# Editing a minibinder against a DUF2249 protein

Our target is a DUF2249 domain-containing protein from Pseudoxanthomas. The site we will look at spans helices and loops and is rich in proline, with other nonpolar residues and a few polar or charged ones alongside.

Here is the target sequence, which may be one domain of the protein: MAHLLDLRHLPPPEPMQRILDALEVLPVRAVLVALTPFRPVPLLPMLEAQGWAWRLRDLPEGGCRIAIWRRPRSRAGSIAAPAAGAATARA

And here is our starting design, a helical minibinder of 84 residues: YEELAERFREKQGSIIEEYREKATSPRGQRAVLLLEFIPYYVEQFVKELKAAGPELSEEEKERRVREFEEHADRETARIEEALR

Folding the sequences together gives this model.
Amino acid sequence: MAHLLDLRHLPPPEPMQRILDALEVLPVRAVLVALTPFRPVPLLPMLEAQGWAWRLRDLPEGGCRIAIWRRPRSRAGSIAAPAAGAATARA
Amino acid sequence: YEELAERFREKQGSIIEEYREKATSPRGQRAVLLLEFIPYYVEQFVKELKAAGPELSEEEKERRVREFEEHADRETARIEEALR
Repeated sequence: MAHLLDLRHLPPPEPMQRILDALEVLPVRAVLVALTPFRPVPLLPMLEAQGWAWRLRDLPEGGCRIAIWRRPRSRAGSIAAPAAGAATARA
Repeated sequence: YEELAERFREKQGSIIEEYREKATSPRGQRAVLLLEFIPYYVEQFVKELKAAGPELSEEEKERRVREFEEHADRETARIEEALR
């Protein structure tokens, strides 16, 4: 299940606030997809530290698309599921 | 344009450093992260204006800088207030 947030028209720090709020309530198997005015580079170290997986793609009209999901804990048998494929926009 | 970005980096750097030491709760740590985003976005905004080059008049660039600066200052103050 993907949750799309279009945040490209929001001024800072609103895009990051909205992403952080959504992550607090994001279901375990869901993917958050956000469209931001710029790459959310300062967010990335926090995502990695808290166990979030993410994938970025620059948008041709400007801004960035980031997909974020909970990193599966299992590393024993397989690479964590590449849910980034499910992050293809479904606006 | 570089002056705006530099001023925000310096102003935010001292504020962020002070609050980072005090931020022990998840809410406080979130506020510090949001404060870090403001100077980052100012830098990206300046880069975008430079890339626009002659397509925007200097007056229009100046207007966009003023509006962006005013907003960034308001959000910084709002975040500081929320930190207490």

Every structure and every effect on binding here comes from computation, with nothing measured at the bench. A script chooses the edits, and each variant is built from and compared with the best design so far, the incumbent. At the outset, the binder cannot be placed reliably on the target.

## L34M

We begin in the binder's second helix, exchanging branched Leu34, whose contacts are unknown, for a more flexible methionine. The edit is predicted to be deleterious. The placement stays uncertain, so no contact explains the result, and we keep the starting design.

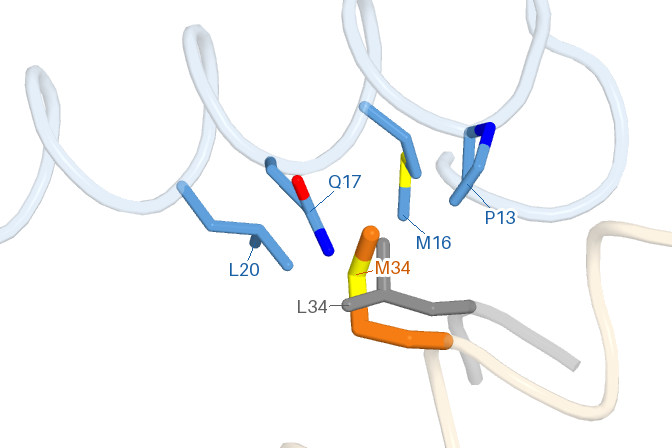
L34M near target Pro13, Met16, Gln17 and Leu20, with the old side chain in gray, the new one in orange and target residues in blue. In every panel, a dashed line is a polar contact in that particular model; only those that persist from model to model count as bonds in the text.

## E75L

In the binder's third helix, Glu75, with no partner we can assign, gives up its charge to become leucine. This variant is inferior by the score and is dropped. It has no dependable pose to tell us why.

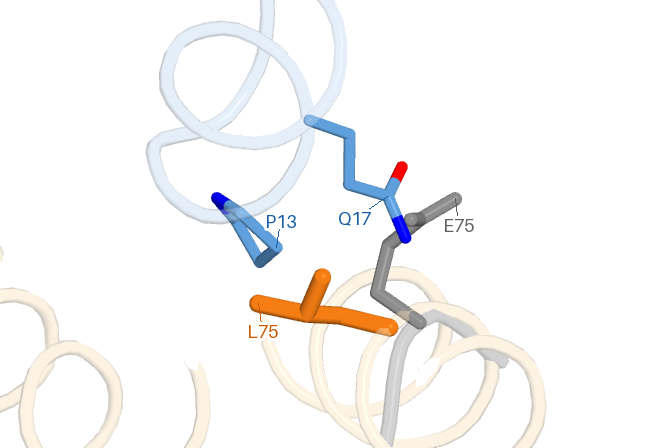
E75L near target Pro13 and Gln17, with the old binder laid onto the new pose.

## E75I

What about isoleucine in place of that same glutamate? The modelled interaction gets weaker, and the placement remains unresolved. Two nonpolar replacements have lost, which may mean this position prefers a polar side chain. Glu75 stays.

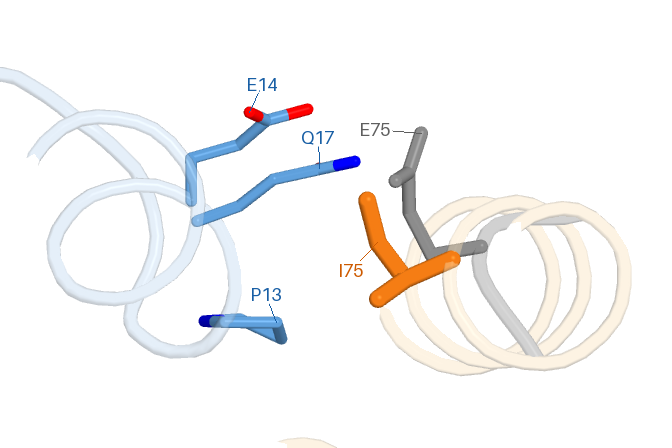
E75I near target Pro13, Glu14 and Gln17, with the old binder superimposed on the new pose.

## Y40H

Back in the second helix, binder Tyr40, its contacts undefined, becomes histidine, a smaller aromatic residue. The edit is predicted to impair binding, so tyrosine remains. We still have no trustworthy interface to interpret.

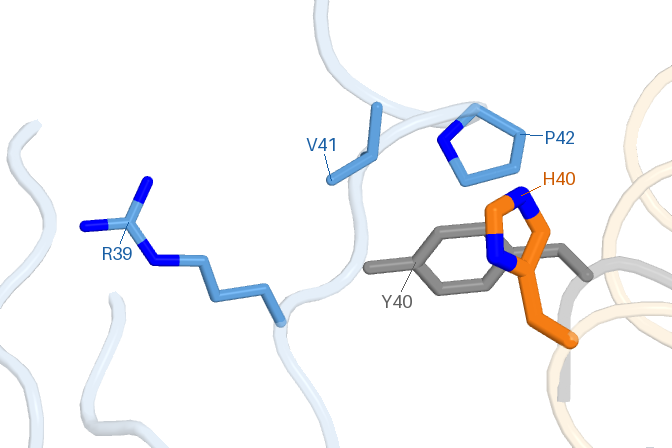
Y40H with target Arg39, Val41 and Pro42.

## I79V

Next, valine shortens Ile79 in the binder's third helix by one carbon. The variant is predicted to bind more weakly and is set aside. Neither side chain has reliable contacts, leaving the cause open.

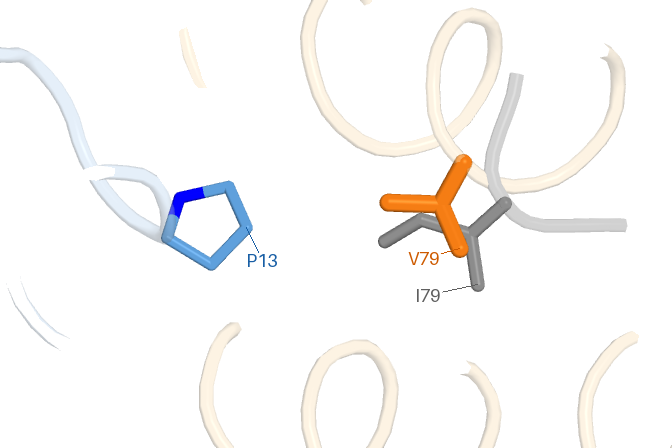
I79V with target Pro13.

## L33P

Binder Leu33, in the second helix and without known partners, now becomes proline. The edit is predicted to be deleterious, and we keep leucine. The pose is still uncertain, but proline lacks the backbone amide hydrogen used in helical hydrogen bonds, so it plausibly disturbs the helix.

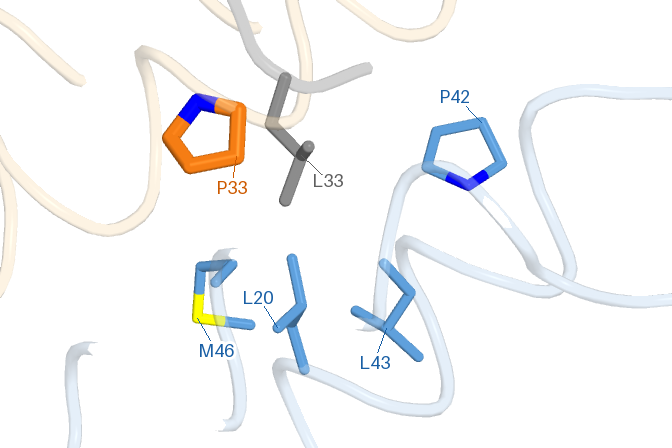
L33P with target Leu20, Pro42, Leu43 and Met46.

## Y41V

Farther along that helix, binder Tyr41 trades its ring for a small, branched valine. The result is inferior by the score and is discarded. Contacts are unresolved on both sides of the comparison, though valine's modest helix preference could contribute.

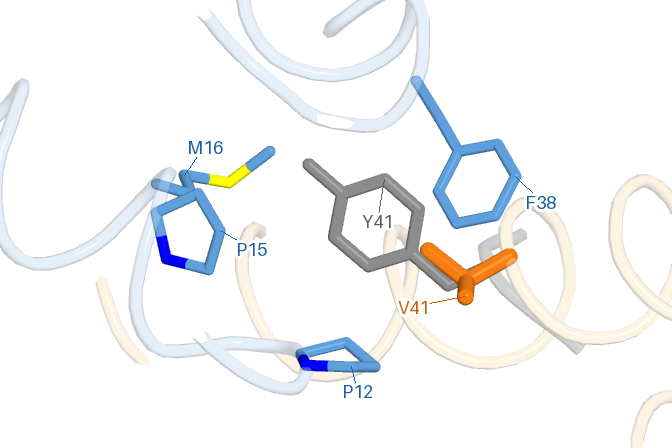
Y41V with target Pro12, Pro15, Met16 and Phe38.

## R30A

Now alanine replaces the long, positively charged Arg30 in the binder's second helix, whose partners we cannot identify. The modelled interaction gets weaker. Without a settled pose we cannot tie that to a contact, and the starting design remains the incumbent.

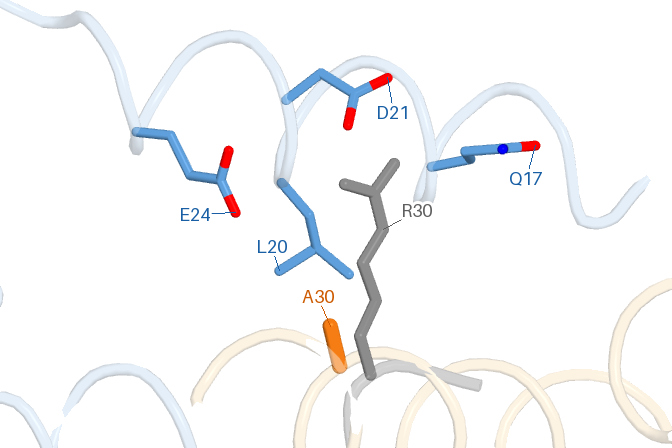
R30A with target Gln17, Leu20, Asp21 and Glu24.

## F68M

In the third helix, binder Phe68, likewise without assignable contacts, becomes methionine. This variant is superior by the score and becomes the incumbent.

We now have a credible pose, in which Met68 rests against target Pro12. A flexible nonpolar chain may fit this loop more easily than a rigid ring, although we have no reliable earlier pose for comparison.

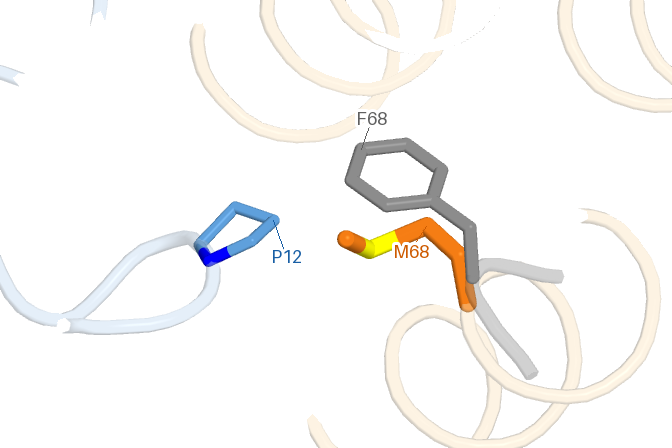
F68M with target Pro12.

## F37D

Binder Phe37, in the second helix, lies against target Met16, Pro40, Pro42 and Leu43. Here it becomes aspartate, short and negatively charged. The edit is predicted to improve binding, and we carry it forward with F68M.

Of those partners, Asp37 keeps only Met16, and binder Tyr41 also loses touch with target Pro15. So the contacts alone do not explain the gain. Perhaps the ring crowds the interface, and a smaller residue lets the helix settle more comfortably.

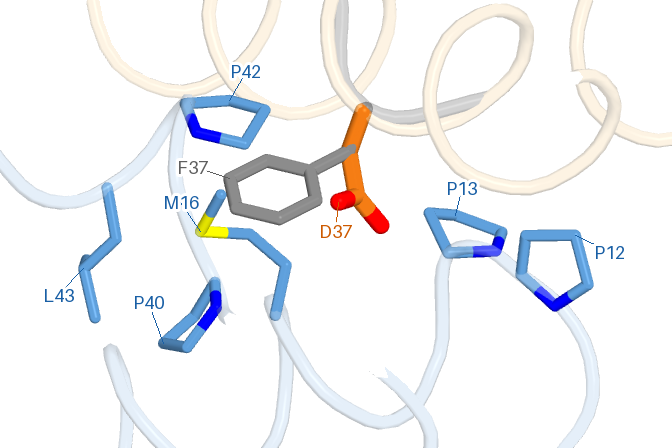
F37D with target Pro12, Pro13, Met16, Pro40, Pro42 and Leu43.

## Y41S and A72G

Two binder edits arrive together. Tyr41, which hydrogen-bonds to the backbone of target Leu10 and touches target Pro12, Pro37 and Phe38, becomes serine. Ala72, in the third helix with no lasting target contact, becomes glycine. The variant is predicted to bind more tightly, and both edits join the incumbent.

Ser41 retains Pro12 and Phe38 but gives up Pro37 and the hydrogen bond, while Gly72 gains no partner. Less bulk may help again, yet valine at position 41 was smaller too, and lost. Serine's polarity, the intervening edits or Gly72 could account for the difference, so we cannot credit either edit alone.

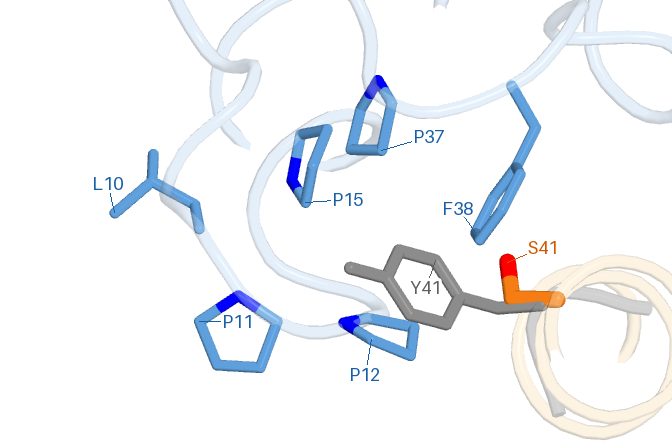
Y41S with target Leu10, Pro11, Pro12, Pro15, Pro37 and Phe38.

## R30A on the current incumbent

We return to alanine at binder position 30. In this incumbent, Arg30 lies against target Leu20 and forms salt bridges with target Asp21 and Glu24. The edit is predicted to impair binding, so arginine stays.

Ala30 only grazes Leu20, and the salt bridges are gone. Arginine probably suits this target helix because it offers both a hydrocarbon stem for the leucine and a positive tip for the acids. That reading also fits the earlier R30A result.

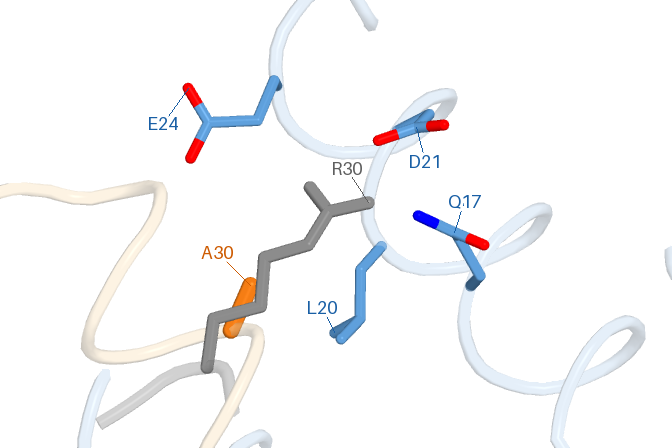
R30A beside target Gln17, Leu20, Asp21 and Glu24.

## E69A

Binder Glu69, in the third helix, makes no persistent contact with the target, and here it becomes alanine. The modelled interaction gets stronger, giving us a new incumbent.

Ala69 has no steady partner either, so contacts offer no explanation. Alanine favors helices and might help position neighboring Met68, or removing a charge might matter.

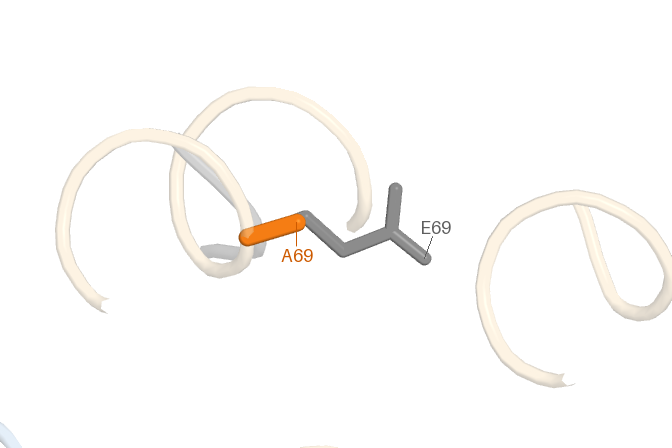
E69A, with no target residue close enough to draw.

## Q12I and A77R

Now Gln12 in the binder's first helix becomes isoleucine, and Ala77 in its third becomes arginine. Neither original residue consistently touches the target. The variant is predicted to bind far more weakly, and both edits are dropped.

The new side chains find no steady target partners. Elsewhere, binder Phe45 picks up target Phe38, while binder Asp37 loses a contact it has with target Pro13 in the incumbent. This suggests an indirect shift in how the binder sits, but we cannot say which edit is responsible.

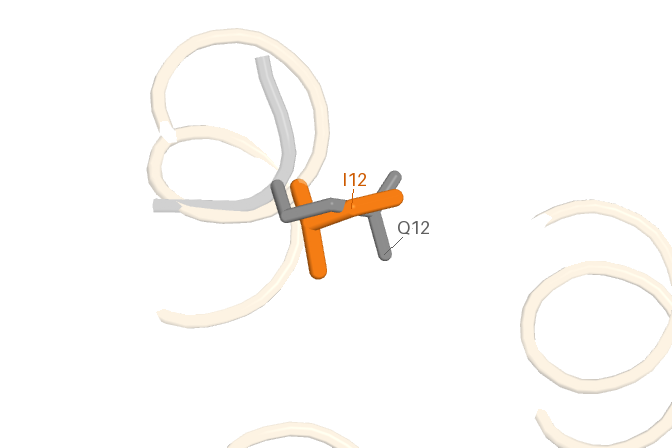
Q12I, with no target residue near enough to show.

## H71N

Binder His71, in the third helix, leans on target Pro11 and hydrogen-bonds to the backbone of target Pro12. Its replacement is asparagine. This variant is far inferior by the score, and we retain histidine.

Notice that Asn71 keeps both interactions, so their presence does not explain the drop. The histidine ring may cover the proline better, or hold the hydrogen bond in a better geometry.

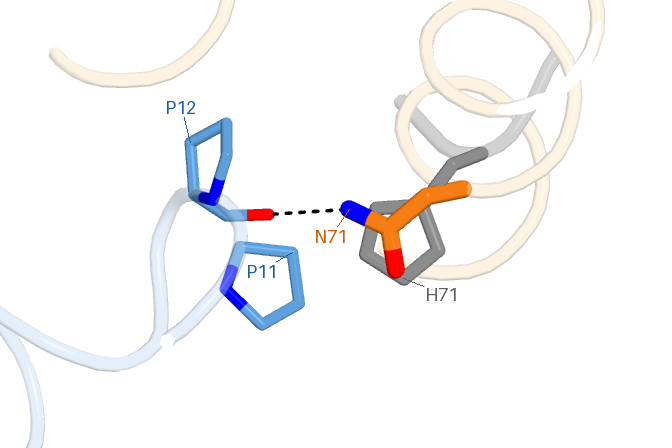
H71N with target Pro11 and Pro12.

## V46A

In the second helix, binder Val46 has no regular target partner and is trimmed to alanine. The edit is predicted to be deleterious, and the incumbent stands.

Ala46 gains no partner, but binder Phe45 again meets target Phe38. Valine may support the binder's own packing, with its removal shifting nearby side chains.

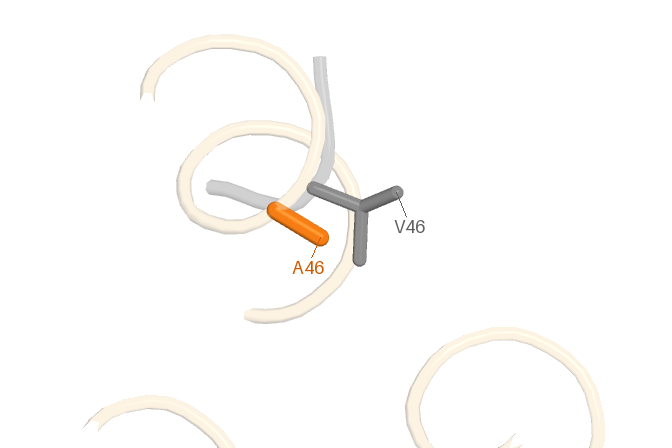
V46A, with no target residue within drawing range.

## F37D, Y41S, F68M, E69A and A72G together

The best design overall is the incumbent established by E69A, carrying these five edits. It is far superior to the start by the score, and its interface is predicted with confidence.

Here is its sequence: YEELAERFREKQGSIIEEYREKATSPRGQRAVLLLEDIPYSVEQFVKELKAAGPELSEEEKERRVREMAEHGDRETARIEEALR

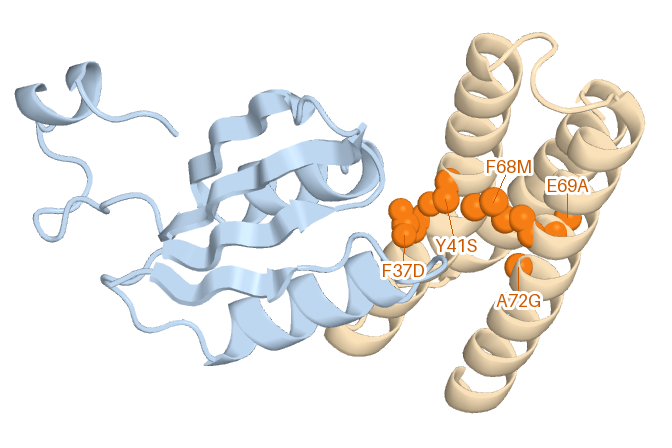
The whole final complex, with the target in pale blue, the binder in pale orange and side chains that differ from the start as orange spheres.

So what does this target want? The predictions favor a binder whose second helix carries most of the interface. At position 30 they favor a long, positive side chain, with arginine reaching target Leu20 and Asp21 in the final model. Nonpolar packing follows: binder Leu33 meets target Leu20 and Met46, binder Leu34 meets target Pro13, Met16 and Gln17, and binder Ile38 meets target Pro13. Binder Tyr40 spreads over target Arg39, Val41 and Pro42 and hydrogen-bonds to the Arg39 backbone.

Among these larger residues, the favored design has small polar ones: Asp37 against target Pro13 and Met16, and Ser41, tested only alongside A72G, against target Pro12 and Phe38. Binder Gln44 and Glu48 also touch Phe38, though they, like Ile38, were never varied.

The binder's third helix holds the target's run of prolines, with flexible Met68 on Pro12, the His71 ring on Pro11 and Glu75 on Pro13. His71 also hydrogen-bonds to the Pro12 backbone. Away from direct contact, the predictions favor binder Ala69 and Val46.

They disfavor, on the binder, trimming Arg30, putting proline at 33, and swapping Glu75 for leucine or isoleucine. Even the conservative L34M, Y40H and I79V lose, although those comparisons lack a reliable pose. Above all, the predictions argue against H71N and the pairing of Q12I with A77R, and against assuming that a bulkier side chain with more contacts makes a better fit.